A tryptophan near the end of the chain marks one edge of the site on this target, a CBS domain-containing protein. From there, the site runs across helices bearing both charged and hydrophobic side chains.

Target sequence: MHVRDIMITDVVSCSVAEPLQTAVGKMLDAGVGSVIVTREGNPTGIVTETDVLWEGYDTGRCFENISVEEAMSHPLVTIAPDRTVQSASRKMIDDGIKKLAVVDGLDLVGIITLTDLVSHEDDLLDQAHREEAQRLDWEL

Starting minibinder, 77 residues: SKEEYKKAYDELLDLYREFKRNRNSGQNREEFLEKAFEFLDVAEDFYEERGIDFNEDDYIDFIALLLVLAYGENLPV

Predicted structure:
Amino acid sequence: MHVRDIMITDVVSCSVAEPLQTAVGKMLDAGVGSVIVTREGNPTGIVTETDVLWEGYDTGRCFENISVEEAMSHPLVTIAPDRTVQSASRKMIDDGIKKLAVVDGLDLVGIITLTDLVSHEDDLLDQAHREEAQRLDWEL
Amino acid sequence: SKEEYKKAYDELLDLYREFKRNRNSGQNREEFLEKAFEFLDVAEDFYEERGIDFNEDDYIDFIALLLVLAYGENLPV
Repeated sequence: MHVRDIMITDVVSCSVAEPLQTAVGKMLDAGVGSVIVTREGNPTGIVTETDVLWEGYDTGRCFENISVEEAMSHPLVTIAPDRTVQSASRKMIDDGIKKLAVVDGLDLVGIITLTDLVSHEDDLLDQAHREEAQRLDWEL
Repeated sequence: SKEEYKKAYDELLDLYREFKRNRNSGQNREEFLEKAFEFLDVAEDFYEERGIDFNEDDYIDFIALLLVLAYGENLPV
């Protein structure tokens, strides 16, 4: 099973130059926990609900006075859509993150999250089991 | 042997299911990783026995998937 098979393709994004209030508004309106940040259309970073909480807690500033660039996690951690979900899991552990931007060449094509992996558990384990049997050329 | 491989695989999955069932009980990542290393050793021996090239990265990636699925949002990253 590949990243493209479980990624979310309707990606919510905002510009690096916008205030954090715009990113928060998009999170609330779309019901998502993160927003991809672009610079001149290029995916550059990510703002998560946790990023928003830390900025508000640490600074005490109004969201309209905090730039997305200030609040975002960067550089953006990415994965190709043709990579396996298992390799995405390894990257989440290795980089200490729960969300990966899916980028094909220079194009933002989706987002894959820890929550989405958990929601597909049975299919992921079944698929991994079948792939193992194929590698070993045996009947499981 | 195939029997040793299946036993090690089943033991790792049993530990995975126990972690998922009891993820708030304080059972730690170290115990899972210890069992995962035992499985890797058994798998490597089995591939050698059969004359098949062993790709350790495929198995590490699988273990990472099990960790992510077992801990979910509680993953200690």

Nothing here is measured: the structures are computed, and the effect of each swap is inferred from the predicted interface. Residues numbered 85 and above are the target's, and all lower numbers are the binder's. The binder meets the target mainly through its first and third helices and its tail. Each variant is built on the incumbent, the best design so far.

True or false: relative to the starting design, Leu13Phe + Asp58Glu would favor binding.

Result: True, as predicted, and this becomes the incumbent. In helix 1, Leu13 has no steady contact, whereas Phe13 reaches target Leu125. In helix 3, Asp58 only grazes target Arg135, while the longer Glu58 forms a salt bridge. Extra reach may help in both places.

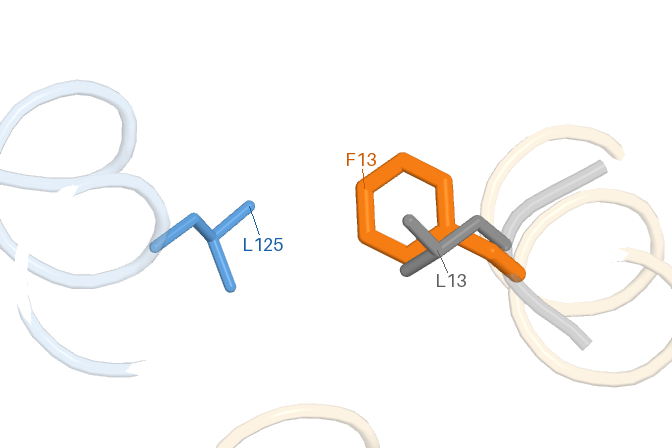
Leu13Phe beside target Leu125, with the old side chain gray, the new one orange and target residues blue. Throughout, dashed lines are the polar contacts of just the one model drawn; the text follows the consensus of the predictions, so the two can differ.

If the incumbent acquires Tyr16Phe + Arg50Asn, which way does predicted binding move?

Result: Upward, and both swaps carry forward. Phe16 gives up a hydrogen bond to target Glu121 but keeps the ring against Leu125, so the hydroxyl seems dispensable. In helix 2, Asn50 loses arginine's faint touch on Trp138. New contacts elsewhere, Tyr59 with Arg135 and Glu73 with Thr115, may account for the gain.

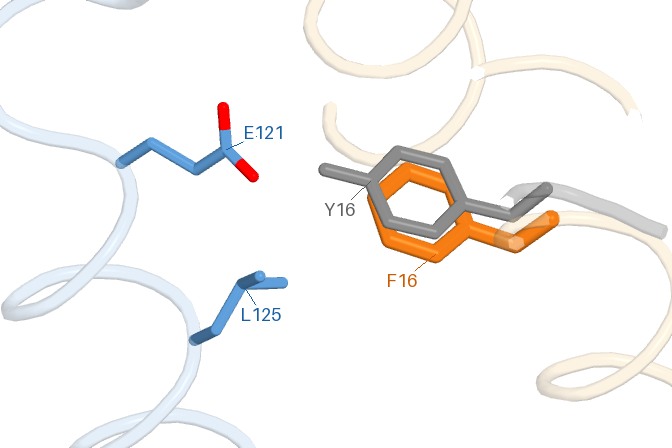
Tyr16Phe with target Glu121 and Leu125.

Would you keep Tyr5Lys + Leu67Phe or drop it?

Result: Drop it; predicted binding suffers badly. Tyr5, early in helix 1, hydrogen-bonds to target Glu132 and lies against it and Leu136. Lysine holds neither, despite a charge that might suit glutamate. Residue 67 meets Ile93 either way, so the missing tyrosine is the likelier cause.

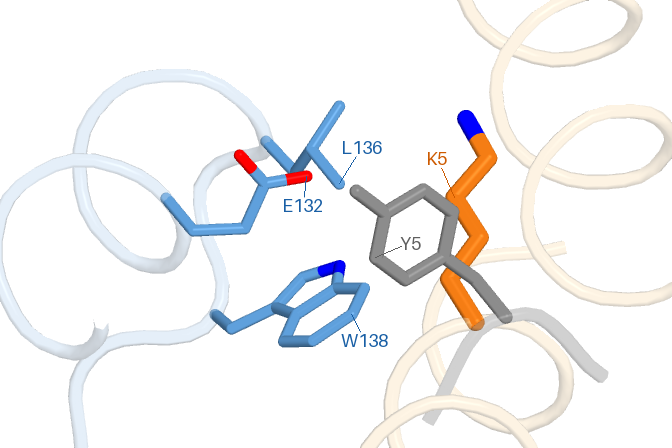
Tyr5Lys with target Glu132, Leu136 and Trp138.

Does Phe46Tyr + Tyr59Leu reduce predicted affinity?

Result: Yes, it does. Residue 46, in helix 2, only brushes target Leu136 with either ring. Tyr59 rests against Arg135, which leucine hardly reaches, and a flat ring probably suits arginine better. Tyr5 and Glu73 also lose some packing.

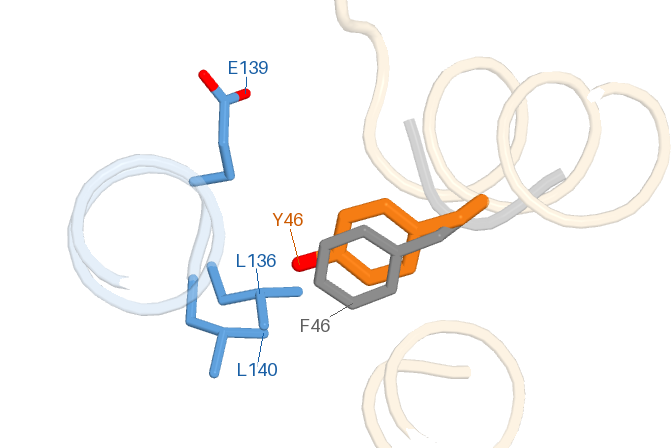
Phe46Tyr with target Leu136, Glu139 and Leu140.

If Lys2Tyr + Asp57Gln were made, would binding suffer?

Result: Yes, it is predicted to. Residue 2 is marginal before and after. Asp57, in helix 3, forms a salt bridge with target Arg90 that neutral glutamine cannot, which plausibly outweighs a new contact between Tyr47 and Leu136.

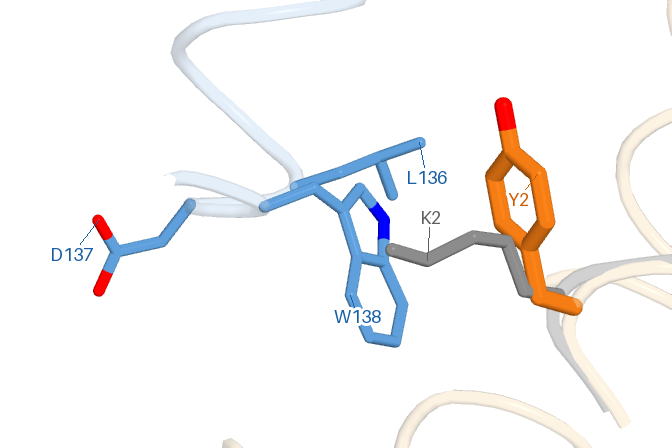
Lys2Tyr with target Leu136, Asp137 and Trp138.

Is Asp57Arg + Glu58Gln predicted to improve on the incumbent?

Result: No, it is a large step backward. The salt bridges to target Arg90 and Arg135 both vanish, and Arg57 puts a positive charge beside Arg90. Repulsion on top of lost attraction would explain the size of the drop.

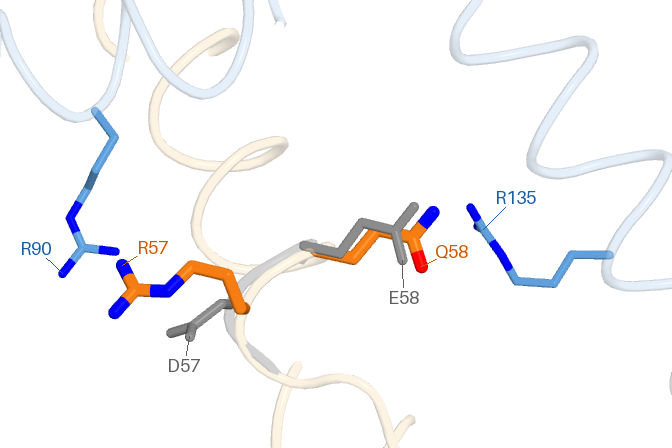
Asp57Arg + Glu58Gln with target Arg90 and Arg135.

True or false: Glu58Gln + Glu73Asp would favor binding.

Result: False; it is predicted to disfavor binding. Gln58 again gives up the bridge to target Arg135. In the tail, Asp73 keeps the backbone hydrogen bond to Lys98 but loses glutamate's hydrogen bond and packing with Thr115, presumably because it is too short.

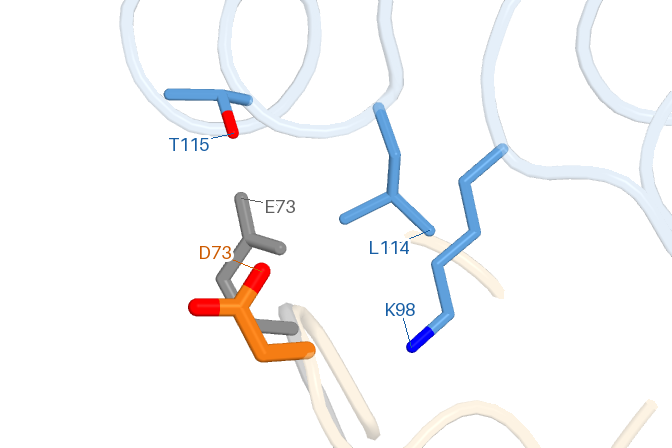
Glu73Asp with target Lys98, Leu114 and Thr115.

Suppose the incumbent acquires Leu65Gly + Leu75Trp: where does predicted binding go?

Result: Sharply downward, with no reliable placement of the binder. Leu65 sits against target Gln86, Ser89 and Leu124; glycine removes that side chain and may loosen helix 3. Tryptophan also adds bulk where Leu75 meets Leu114, so the blame cannot be divided.

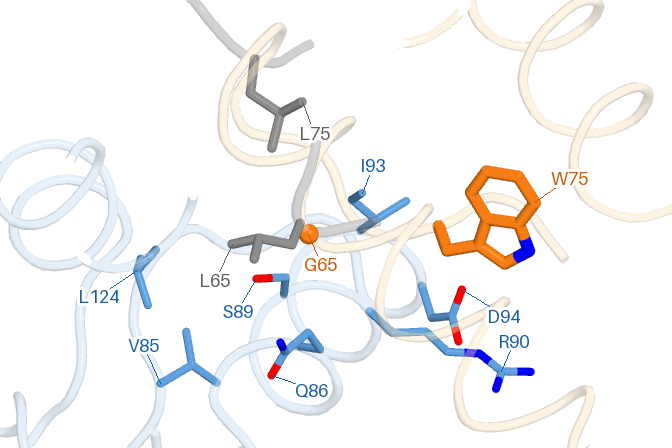
Leu65Gly + Leu75Trp laid onto the incumbent's pose, with target residues including Gln86, Ser89, Ile93 and Leu124.

Is Arg29Lys + Gly72Pro one to keep or to drop?

Result: Drop it; predicted binding is much weaker. Residue 29, in helix 2, loses only a glancing touch on target Ile93. Pro72 gains contact with Leu114 and Val118, but neighboring Glu73 lets go of Thr115, and Val68 of Leu117. Rigid proline may distort a turn that glycine allows.

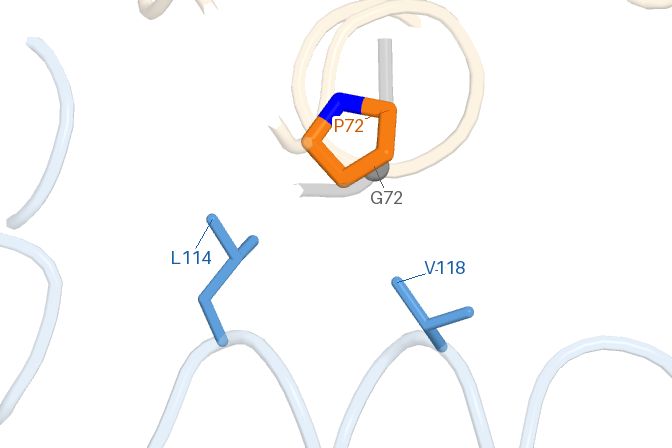
Gly72Pro with target Leu114 and Val118.

Does Tyr5Lys + Leu69Glu lower the binder's predicted affinity?

Result: Yes, greatly, and the binder finds no dependable position. Tyr5 is gone again, and Leu69, which lies against target Glu121 and Leu125, becomes an acid. That would likely place a negative charge beside both another acid and a hydrophobic surface.

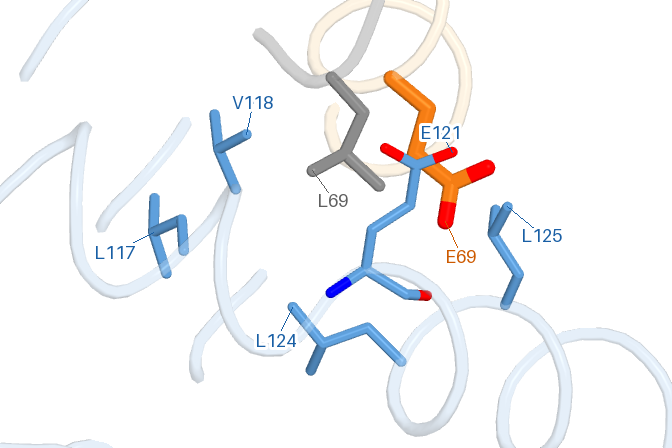
Leu69Glu laid onto the incumbent's pose, with target Leu117, Val118, Glu121, Leu124 and Leu125.

Would binding suffer under Leu69Ala + Glu73Leu?

Result: Yes, severely in the prediction, which leaves the binder's placement uncertain. Alanine is probably too small to cover target Glu121 and Leu125 as Leu69 does, and a leucine side chain at 73 cannot hydrogen-bond to Thr115. Either loss could matter.

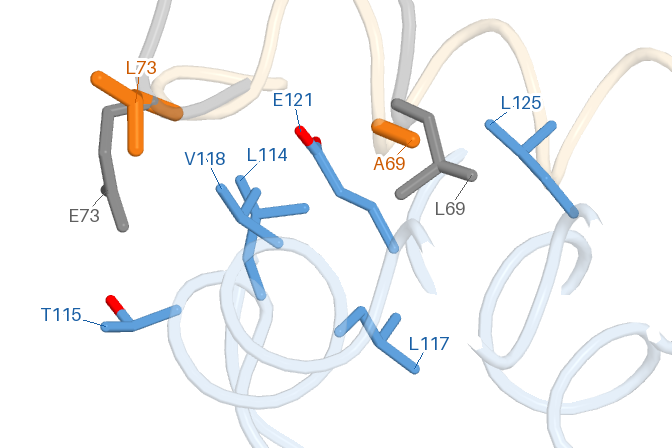
Leu69Ala + Glu73Leu with target residues including Thr115, Glu121 and Leu125.

Would you expect Val68Thr + Glu73Trp to beat the incumbent?

Result: No, it is predicted to be far worse. Val68 nestles among target Ser89, Ile93, Leu114 and Leu117. Threonine gains a hydrogen bond to the Ser89 backbone but loses both leucines. Trp73 trades its bonds to Lys98 and Thr115 for contact with Leu114 and Val118. Each swap seems to put the wrong polarity in its place.

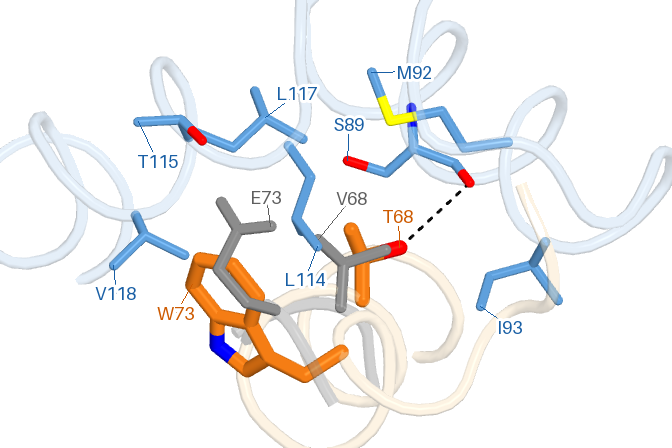
Val68Thr + Glu73Trp with target residues including Ser89, Ile93, Leu114 and Thr115.

True or false: Tyr9Lys + Glu58Met would strengthen binding.

Result: False; predicted binding falls steeply, and no trustworthy arrangement emerges. Tyr9, in helix 1, hydrogen-bonds to target His129 and leans on it and Glu132, a fit lysine is unlikely to copy. Methionine has no charge with which to bridge to Arg135.

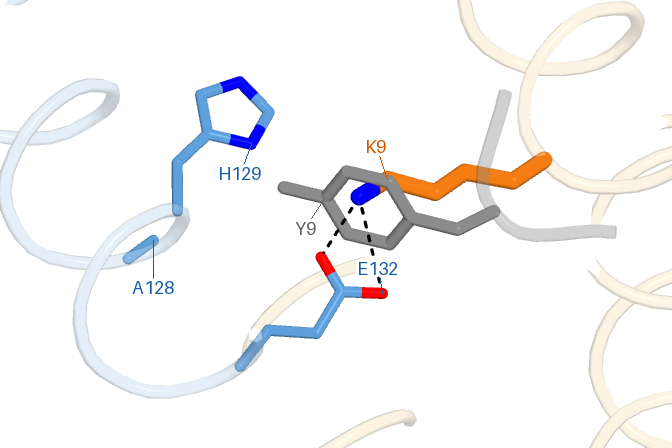
Tyr9Lys with target Ala128, His129 and Glu132.

Given Tyr47Phe + Leu67Phe, which direction would binding take?

Result: Downward, most likely. Residue 47, in helix 2, still just skims target Arg135, and residue 67 still meets Ile93. Nearby, though, Leu65 slips from Ser89 and Val68 from Leu114 and Leu117, while Leu69 and Leu75 gain contacts. The bulkier Phe67 may shift helix 3.

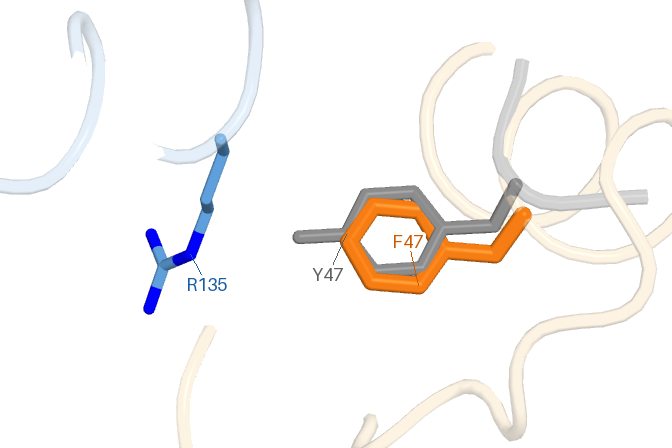
Tyr47Phe with target Arg135.

Would you keep or drop Val68Leu + Leu75Tyr?

Result: Keep it; predicted binding improves, making this the incumbent. Leu68 retains target Ser89, Ile93 and Leu114 and adds Met92, while Leu69 takes over Leu117. Tyr75 leaves Leu114 for Ile93 and makes a backbone hydrogen bond to Lys98. Together they appear to fill the hydrophobic patch better.

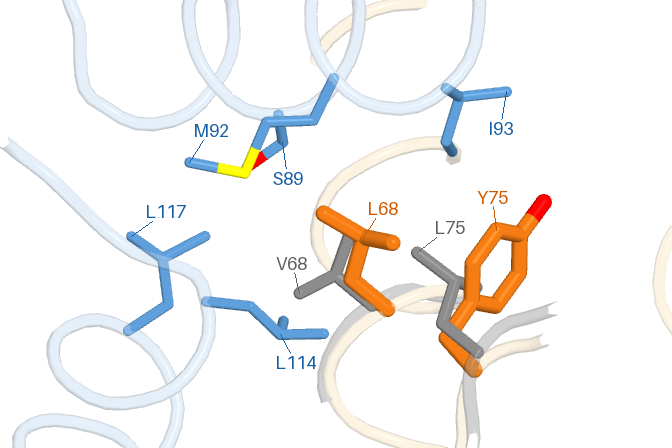
Val68Leu + Leu75Tyr with target Ser89, Met92, Ile93, Leu114 and Leu117.

Does Gly26Arg + Gln27Arg reduce predicted affinity?

Result: No, it stays about the same, and the incumbent stands. Both positions lie in the loop after helix 1, without steady target contact before or after. A hydrogen bond from Tyr59 to target Arg135 disappears at no evident cost.

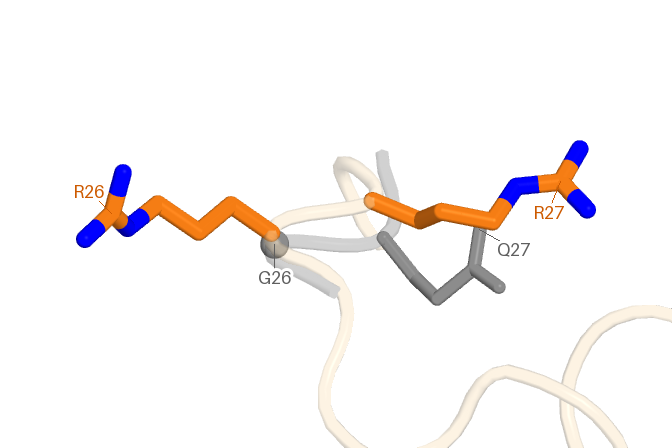
Gly26Arg + Gln27Arg, with no target residue close enough to draw.

If Phe13Asp + Leu67Arg were made, would binding suffer?

Result: Yes, heavily, according to the prediction. Phe13 now covers target Leu125 and His129; small, charged aspartate keeps only a trace of His129, and Tyr9 loses its packing there too. Arg67 still meets Ile93 but brings charge to a hydrophobic spot, which may add to the loss.

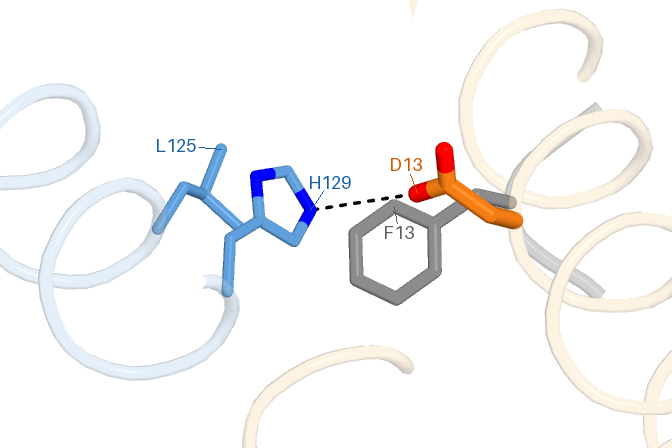
Phe13Asp with target Leu125 and His129.

Is Glu3His + Leu65His predicted to be an improvement?

Result: No, a long step backward. Residue 3 has no steady target contact in either form. His65 stays against target Gln86 and Ser89, even hydrogen-bonding to the serine, but loses Leu124. The distant salt bridge from Arg23 to Glu121 also goes. The new bond seems a poor exchange for leucine's hydrophobic fit.

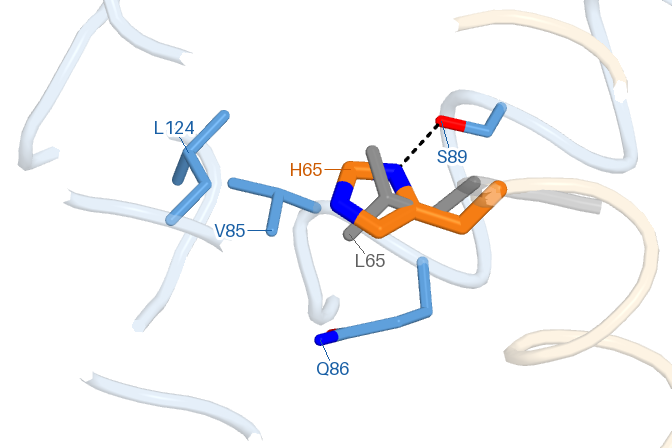
Leu65His with target Val85, Gln86, Ser89 and Leu124.

The best design overall carries Leu13Phe + Tyr16Phe + Arg50Asn + Asp58Glu + Val68Leu + Leu75Tyr. It is predicted to bind far better than the start, with a confidently modelled interface.

Final sequence: SKEEYKKAYDELFDLFREFKRNRNSGQNREEFLEKAFEFLDVAEDFYEENGIDFNEDEYIDFIALLLLLAYGENYPV

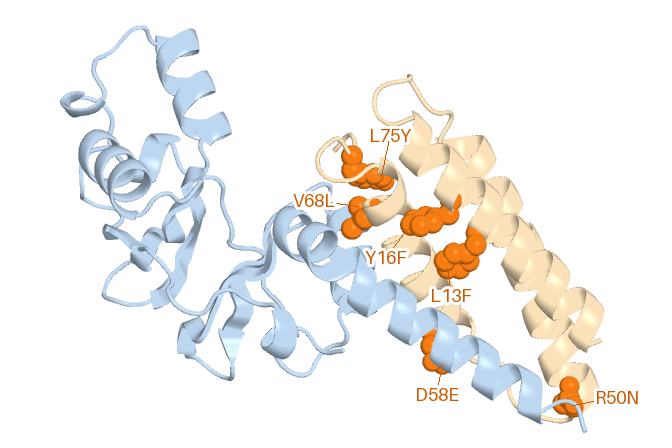
The final complex, target pale blue and binder pale orange, with side chains that differ from the start as orange spheres.

Since the swaps come in pairs, each position's share remains an inference. The predictions favor a hydrophobic face on binder helix 3, with leucines at 65, 67, 68 and 69 against target Ser89, Met92, Ile93, Leu114, Leu117, Leu124 and Leu125. Helix 1 does best with aromatics: tyrosines at 5 and 9 for Glu132, Leu136 and His129, and phenylalanines at 13 and 16 for Leu125.

Around that core, they favor acids facing the target's arginines, Asp57 and the unchanged Asp61 at Arg90 and Glu58 at Arg135, with the Tyr59 ring alongside. In the tail, they favor a flexible Gly72, a Glu73 long enough to reach Thr115, and Tyr75 against Ile93. They disfavor positive charge beside Arg90, neutralizing those acids, replacing the helix 1 rings with charged residues, proline at 72, a bulky ring at 67, and small or polar side chains in the hydrophobic core, even when these gain a hydrogen bond.